# Mutating an antibody Fv against ribosomal protein uL18

Target, large ribosomal subunit protein uL18 from Liberibacter: MATKKKVLARRISRIRRHLKSVSRGRLRLSVCRSSKHIYGQIIDDSIGHTLVSASSLNEPLRSSLKTGANIVAATAVGNLLVERAVKVGVKSVYFDRGKHLYCGRIAALADAVRKGGVSF

Starting antibody Fv: VH: QITLKESGPTLVKPTQTLTLTCTVSGFSLAIFKVNWIRQPPGKALEWLGVIGLEGFTVYNAAFMSRLTITKDNSKNQVVLTMNNMDPVDTATYYCARINLGSPFYDFDYWGQGTLVTVSS VL: DIQMTQSPSSLSASVGDRVTITCKASQDIRDDLAWYQQKPGKAPKLLIYDASKRFTGVPDRFSGSGYGTDFTFTISSLQPEDIATYFCQQYSNYASTFGQGTKLEIK

Predicted structure:
């Protein structure tokens, strides 16, 4: 029978291969909302920093939107995010909604990104 | 009241460059994308391209070598330039804004359109 | 490119009739489909977006349904002012494409 050390090594190797296959070459679309605003960013986890971001709190959207709390704002943030993403060559991501449900403003932002030419 | 209006020449000779201006009112070019679409007589609509919130452009591959779309948010104008016109480019040219109720490329408001004839 | 096949190409019906027009996409577009009305010499008007959602101010007699590749547009009771060409648009990505249209006439 295999030793505990060999069994653990095989398990660790399988986990590492899975993590590499999930995250290798993939960028992460991260979306957050608060009661007043919505935020999106595309993160390269392999180097630990954000490639592009957009929000209803920052220009150019802050001064043009009436509120950050509705579907229109979420779609506008998504449109800005995908424009910035495509400009720097982002083609595909995986979606990380964190603890938020895929509905409402979260869905609107994500849908705008997908329709703007970033697959997920 | 949301309006878009196309203006420019109605007759162009082969090889010449077409320039059309879309003047918008009732919405902000900082949050709504504007597209150019054309309709050859008796034929289906053809999407030409879009200019994004920060000026990044996406063109239909069939036309991209001949198209330039620019905008000036302070003038409420989006400008189409199409080089090397040919009689097959005879069409009614429209500008249309995106529908933020659906994130991206369906168009809720259109200009009245302008017929451009390309002939010797 | 995603091709849109629309049928029929023309249709003649009487006032009060139920009219049905279809579009078929060459690949899965989920519900990313709009329907437009275009009267002669006029710009298109958006009627239905996201396959089934009526745009603001559009009468209840206009409806849409479908998901994936097969889509249906219906006028439940045809009115004289509904004479127009109707066409679909897919917008699954930024390179949107249009159906060739259905010319609707009143008998």
């Amino acid at each position: 029978m295999a030793t505990k050390k060999k069994v653990l090594a095989r398990r660790i190797s399988r986990i590492r291969r899975h993590l590499k296959s999930v995250s290798r070459g993939r960028l992460r679309l991260s979306v957050c909302r608060s009661s007043k605003h919505i935020y999106g960013q595309i993160i390269d986890d392999s180097i630990g920093h954000t490639l592009v971001s957009a929000s209803s709190l920052n220009e150019p959207l802050r001064s043009s939107l009436k509120t950050g709390a509705n579907i229109v704002a979420a779609t506008a943030v998504g449109n800005l995010l995908v424009e910035r993403a495509v400009k720097v060559g982002v083609k595909s991501v995986y979606f990380d909604r964190g603890k938020h449900l895929y509905c409402g403003r979260i869905a609107a932002l994500a849908d705008a990104v997908r329709k703007g030419g970033v697959s997920f | 009241q949301i309006t878009l209006k196309e203006s420019g020449p109605t007759l162009v000779k082969p090889t010449q460059t077409l320039t059309l201006t879309c003047t918008v009112s009732g919405f902000s070019l900082a949050i709504f994308k504007v597209n150019w679409i054309r309709q050859p007589p008796g034929k289906a609509l053809e999407w030409l391209g879009v200019i994004g919130l920060e000026g990044f452009t996406v063109y239909n591959a069939a036309f991209m070598s001949r198209l330039t779309i620019t905008k000036d948010n302070s003038k409420n104008q989006v400008v189409l330039t199409m080089n090397n016109m040919d009689p097959v480019d005879t069409a009614t040219y429209y500008c249309a804004r995106i529908n933020l109720g659906s994130p991206f490329y369906d168009f809720d408001y259109w200009g009245q359109g302008t017929l451009v004839t390309v002939s010797s | 490119d995603i091709q849109m096949t629309q049928s029929p190409s023309s249709l003649s019906a009487s006032v009060g009739d139920r009219v049905t027009i279809t579009c078929k996409a060459s690949q899965d577009i989920r519900d990313d489909l709009a329907w437009y009305q275009q009267k002669p010499g006029k710009a298109p008007k958006l009627l239905i977006y996201d396959a089934s959602k009526r745009f603001t101010g559009v009468p209840d007699r206009f409806s849409g349904s479908g998901y994936g590749t097969d889509f249906t547009f219906t006028i439940s009771s045809l009115q004289p002012e509904d004479i127009a060409t109707y066409f679909c648009q897919q917008y699954s990505n930024y390179a949107s494409t249009f159906g060739q249209g259905t010319k609707l006439e009143i008998k």

The site spans target residues Pro60 to Leu65 and two helical stretches, Ile71 to Val86 and Ala108 to Gly116. Antibody residues are marked heavy or light, all others belong to the target, and numbering runs sequentially along each chain. All structures and binding effects here are computed, and only experiments could confirm them.

## Round 1: heavy E54N

Heavy Glu54 in CDR-H2 rests against Leu80, forms a salt bridge with Arg84 and hydrogen-bonds to Glu83 through its own backbone. What does a shorter, neutral amide do here?

Prediction: The variant ranks far lower than the start and cannot be placed reliably on the target. Losing the charge that pairs with Arg84 is a likely cause.

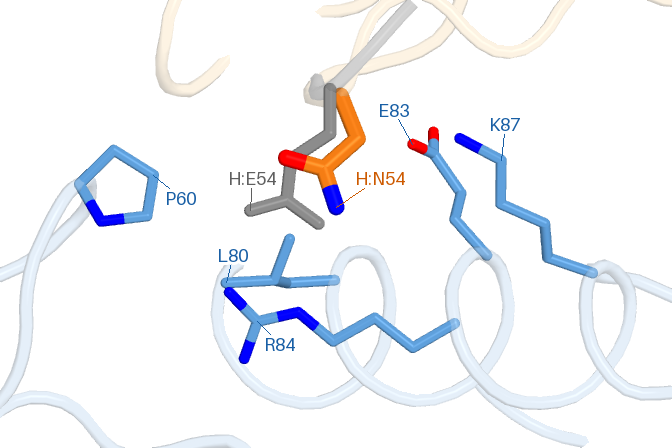
Heavy E54N near Leu80, Glu83 and Arg84, with the old side chain gray, the new one orange and target residues blue. Only one of the repeated predictions is pictured each time, with dashes for its possible hydrogen bonds; a bond that most other predictions lack is treated as absent in the text.

## Round 2: heavy G52L + heavy L53F

Heavy Gly52 grazes Glu83, while heavy Leu53 lies against Asn79 and Leu80 and bonds to Glu83 through its backbone. How does more bulk at both positions fare?

Prediction: This pair is predicted to bind far more weakly. No dependable pose emerges, so crowding or lost glycine flexibility can only be suspected.

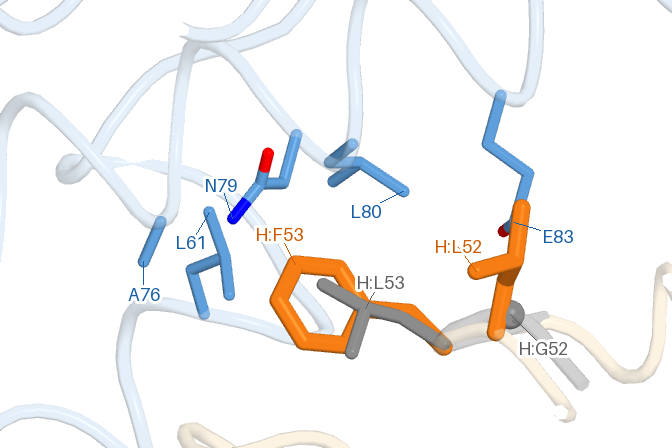
Heavy G52L + heavy L53F beside Asn79, Leu80 and Glu83.

## Round 3: heavy G101A

Heavy Gly101 in CDR-H3 has no consistent target contact. Does adding a methyl group matter?

Prediction: The rank is essentially unchanged. The alanine only brushes Ile71, probably too lightly to count, and the starting design stays.

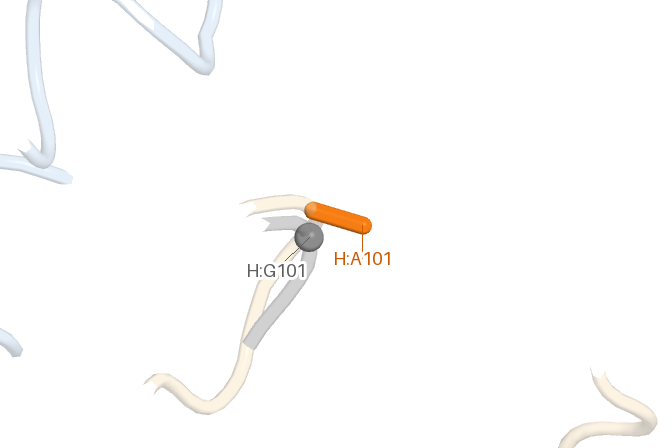
Heavy G101A, with no target residue close enough to draw.

## Round 4: heavy S28H + heavy A30F

In CDR-H1, heavy Ser28 skims Ser64, and heavy Ala30 skims Leu61 and Ser64. What happens when both gain rings?

Prediction: The variant ranks lower. Heavy Phe30 meets Pro60 and heavy His28 still skims Ser64, but heavy Phe104 loses its packing against Lys115. That loss may outweigh the gain at the edge.

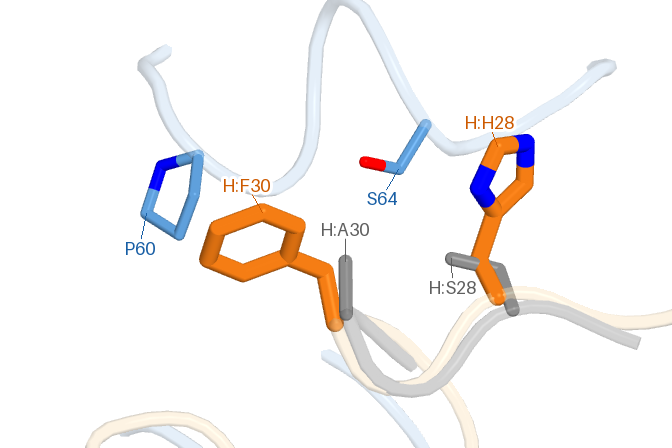
Heavy S28H + heavy A30F with Pro60 and Ser64.

## Round 5: light Y94W

Light Tyr94 in CDR-L3 sits against Gly117 and shares a backbone-to-backbone hydrogen bond with Lys115. How does a larger aromatic compare?

Prediction: It is predicted to bind more tightly, giving a new best design so far. Light Trp94 keeps the bond and covers Gly116, where the absence of a side chain may suit a broad, flat ring. The gain comes although heavy Lys33 loosens from Asn79 and heavy Phe104 from Lys115.

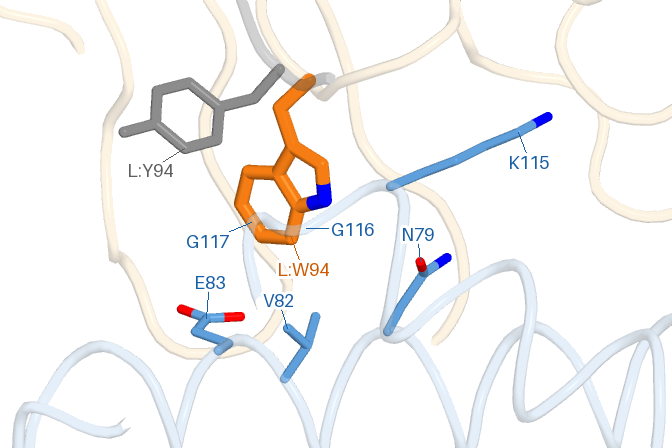
Light Y94W next to Lys115, Gly116 and Gly117.

## Round 6: heavy E54N + light N93D

Heavy Glu54 pairs with Arg84, and light Asn93 just reaches Lys115. What follows from removing one negative charge and adding another?

Prediction: The design ranks far lower, with no trustworthy pose. Heavy E54N did the same alone, so an acid near Lys115 apparently cannot compensate.

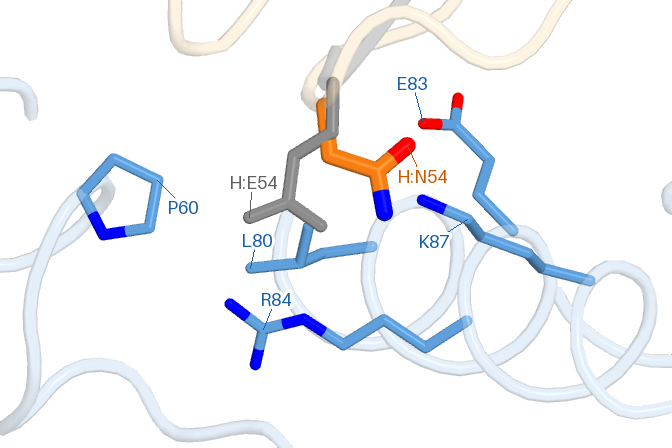
Heavy E54N with Leu80, Glu83 and Arg84.

## Round 7: heavy S28H + light S92R

Heavy Ser28 faintly contacts Ser64, as light Ser92 does Lys115. How do larger polar residues fare?

Prediction: Binding is predicted to be weaker. Heavy His28 settles against Ser64, but light Arg92 finds no stable partner. Its positive charge may be unwelcome near Lys115, though neither mutation is tested alone.

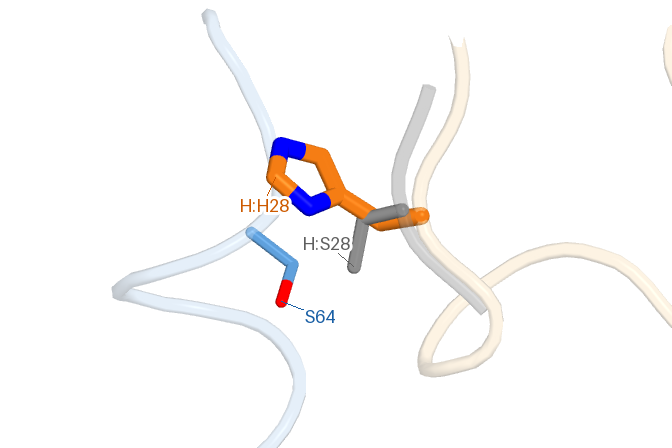
Heavy S28H beside Ser64.

## Round 8: heavy Y105R

Heavy Tyr105 in CDR-H3 lies against Thr75 and Lys115. What if a flexible, positive side chain replaces the ring?

Prediction: This variant ranks far lower. Heavy Arg105 makes no lasting contact. Heavy Phe104 regains Lys115, but the backbone bonds from heavy Leu100 to Thr75 and light Trp94 to Lys115 disappear. In this setting, the tyrosine seems to help position both loops.

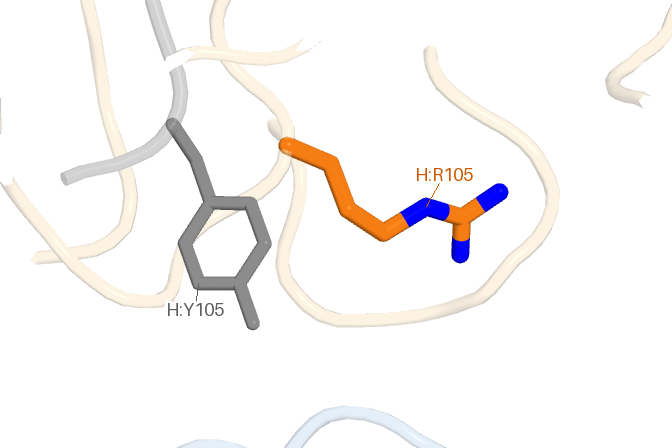
Heavy Y105R, with the earlier design overlaid on the variant's pose and no target residue near enough to draw.

## Round 9: heavy E54Y + light S92W + light W94R

Heavy Glu54 bridges to Arg84, light Ser92 grazes Lys115, and light Trp94 bonds to Lys115 and covers Gly116. What comes of redistributing rings and charges?

Prediction: The trio is predicted to bind far more weakly and yields no reliable pose. Removing the salt bridge could suffice, but the light mutations may contribute.

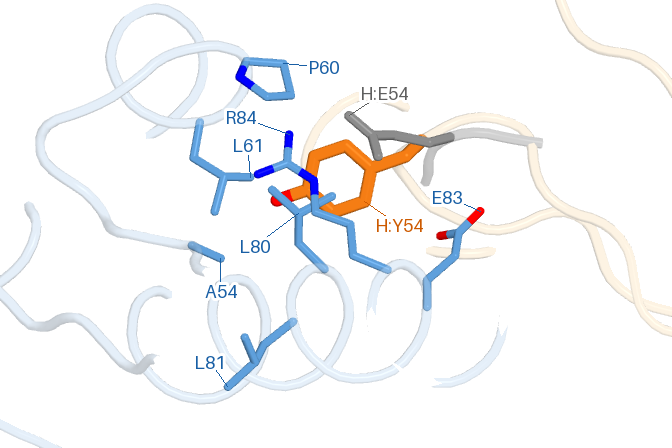
Heavy E54Y overlaid on the earlier design's pose, near Leu80, Glu83 and Arg84.

## Round 10: heavy K33Y + heavy F104W + heavy Y105R

Heavy Lys33 now only brushes Asn79, heavy Phe104 contacts Ala108 and Asp111, and heavy Tyr105 contacts Thr75 and Lys115. How does the arginine behave alongside two new aromatics?

Prediction: The combination ranks higher, and all three mutations join light Y94W. Heavy Tyr33 lies against Asn79 and Glu83, hydrogen-bonding to Glu83 and to the backbone of Asn79. Heavy Trp104 leans on Lys115, heavy Arg105 bonds to Asn79, and heavy Pro103 gains Asp111.

These contacts apparently outweigh the loss of backbone bonds from heavy Gly55 and heavy Phe56 to Glu83, and of the latter's contact with Lys87. No single mutation can be credited, but round 8 suggests that the arginine either depends on its neighbors or is carried by them.

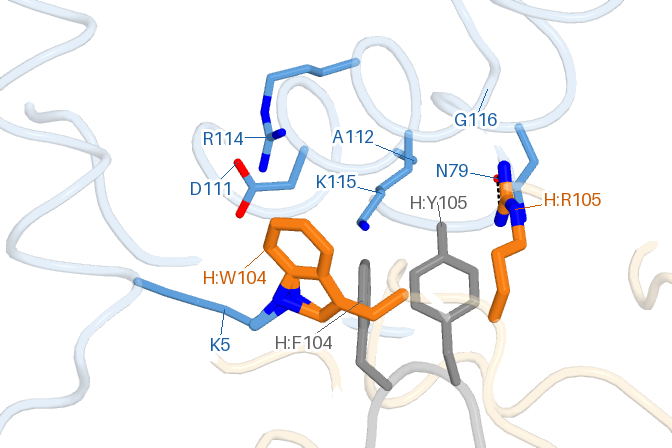
Heavy F104W + heavy Y105R near Asn79, Asp111 and Lys115, with the earlier design overlaid on the variant's pose.

## Round 11: heavy F56K + light W94R

Heavy Phe56 rests on Glu83 and Val86, while light Trp94 covers Gly116 and now bonds to its backbone. What do positive side chains do in their place?

Prediction: The rank falls far below the best design so far. Both new residues make only glancing contact, the pose shifts, and CDR-H3 loses contacts with Thr75, Asp111 and Lys115. Flexible charged chains probably cannot supply the rings' flat packing surfaces.

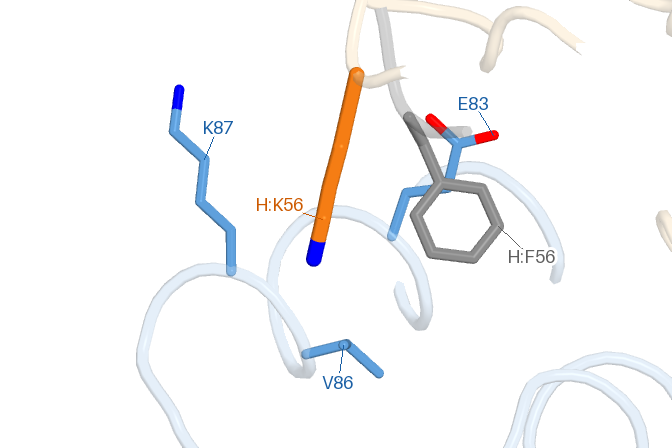
Heavy F56K with Glu83, Val86 and Lys87.

## Round 12: heavy E54V + heavy R105E + light S92T

Heavy Glu54 pairs with Arg84, heavy Arg105 bonds to Asn79, and light Ser92 skims Lys115. How do two branched residues and a charge reversal fare?

Prediction: Far weaker binding is expected. Heavy Val54 keeps Leu80 and the backbone bond to Glu83 but lacks the salt bridge. Heavy Glu105 has no steady partner, and light Thr92 still skims Lys115. The lost polar contacts are plausible causes.

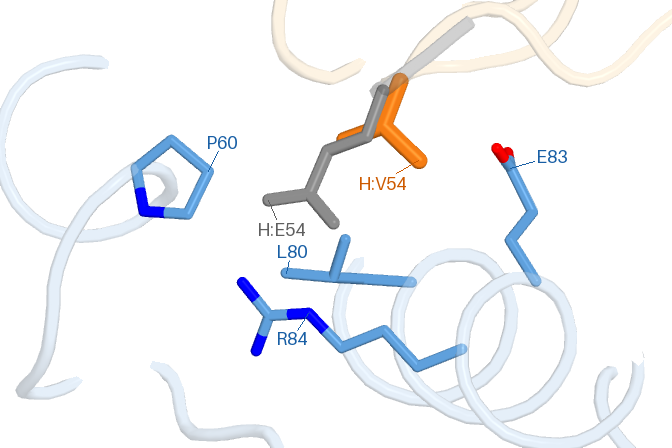
Heavy E54V near Leu80, Glu83 and Arg84.

## Round 13: heavy Y33K + heavy P103S

Heavy Tyr33 engages Asn79 and Glu83, and heavy Pro103 sits against Asp111 and Ala112. What happens when lysine returns and proline becomes serine?

Prediction: The pair ranks far lower. Heavy Lys33 touches Asn79 without the tyrosine's hydrogen bonds, heavy Ser103 moves to Thr75, and heavy Arg105 loses Asn79. The backbone bonds lost in round 10 return, but probably cannot offset the missing ring contacts and a looser CDR-H3.

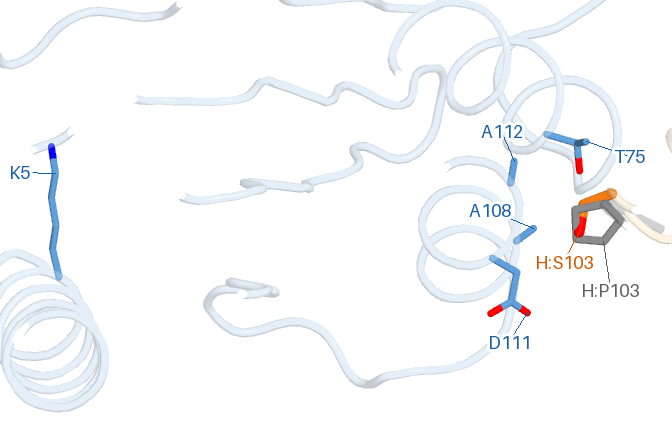
Heavy P103S among Thr75, Asp111 and Ala112.

## Round 14: heavy I98D + heavy G101A

In CDR-H3, heavy Ile98 lightly touches Asn79, and heavy Gly101 now grazes Ile71. What do an acid and a methyl group change?

Prediction: This design is predicted to bind more tightly, and both mutations are kept. Heavy Asp98 has no stable target contact, heavy Ala101 brushes Ile71 and Val72, and heavy Arg105 loses its bond to Asn79. These contacts do not explain the gain. Heavy G101A was neutral earlier, which hints at the aspartate, but the surroundings have since changed.

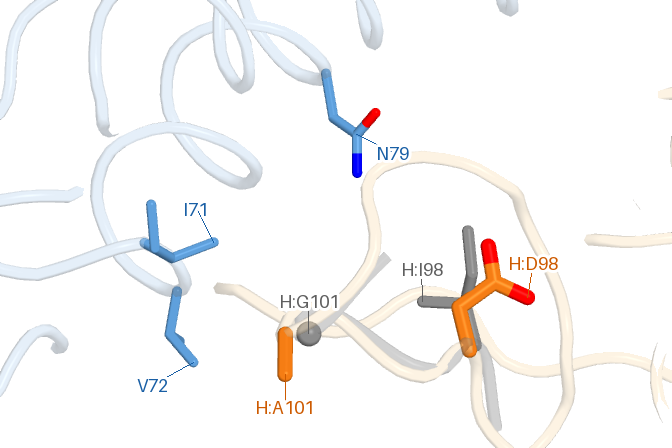
Heavy I98D + heavy G101A with Ile71, Val72 and Asn79.

## The resulting design

The overall best carries heavy K33Y + I98D + G101A + F104W + Y105R and light Y94W. It ranks far higher than the start, and its interface is modelled with confidence.

Final sequence: VH: QITLKESGPTLVKPTQTLTLTCTVSGFSLAIFYVNWIRQPPGKALEWLGVIGLEGFTVYNAAFMSRLTITKDNSKNQVVLTMNNMDPVDTATYYCARDNLASPWRDFDYWGQGTLVTVSS VL: DIQMTQSPSSLSASVGDRVTITCKASQDIRDDLAWYQQKPGKAPKLLIYDASKRFTGVPDRFSGSGYGTDFTFTISSLQPEDIATYFCQQYSNWASTFGQGTKLEIK

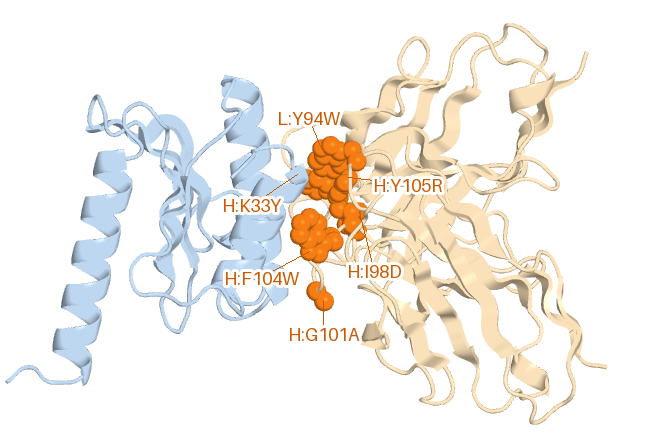
The whole final complex, with the target pale blue, the antibody pale orange and the changed side chains as orange spheres.

## What this target wants

The predictions favor glutamate at heavy 54, facing Arg84: every variant replacing it ranks far lower. Around Asn79 to Val86, the favored arrangement has a hydrogen-bonding tyrosine at heavy 33, leucine at heavy 53 and an aromatic at heavy 56. Aliphatic heavy Ile31 covers Leu61, Ser64 and Leu65, while heavy Leu100 covers Val72 and Thr75.

Along Asp111 to Gly116, they favor proline at heavy 103 and broad rings at heavy 104 and light 94, though only light Trp94 shows its benefit in isolation.

They disfavor added bulk at heavy 52 and 53 together, positive charges replacing the rings at heavy 56 and light 94, and arginine introduced alone at heavy 105. Combinations that enlarge peripheral residues at heavy 28, heavy 30 or light 92 also rank lower, even when they add a contact.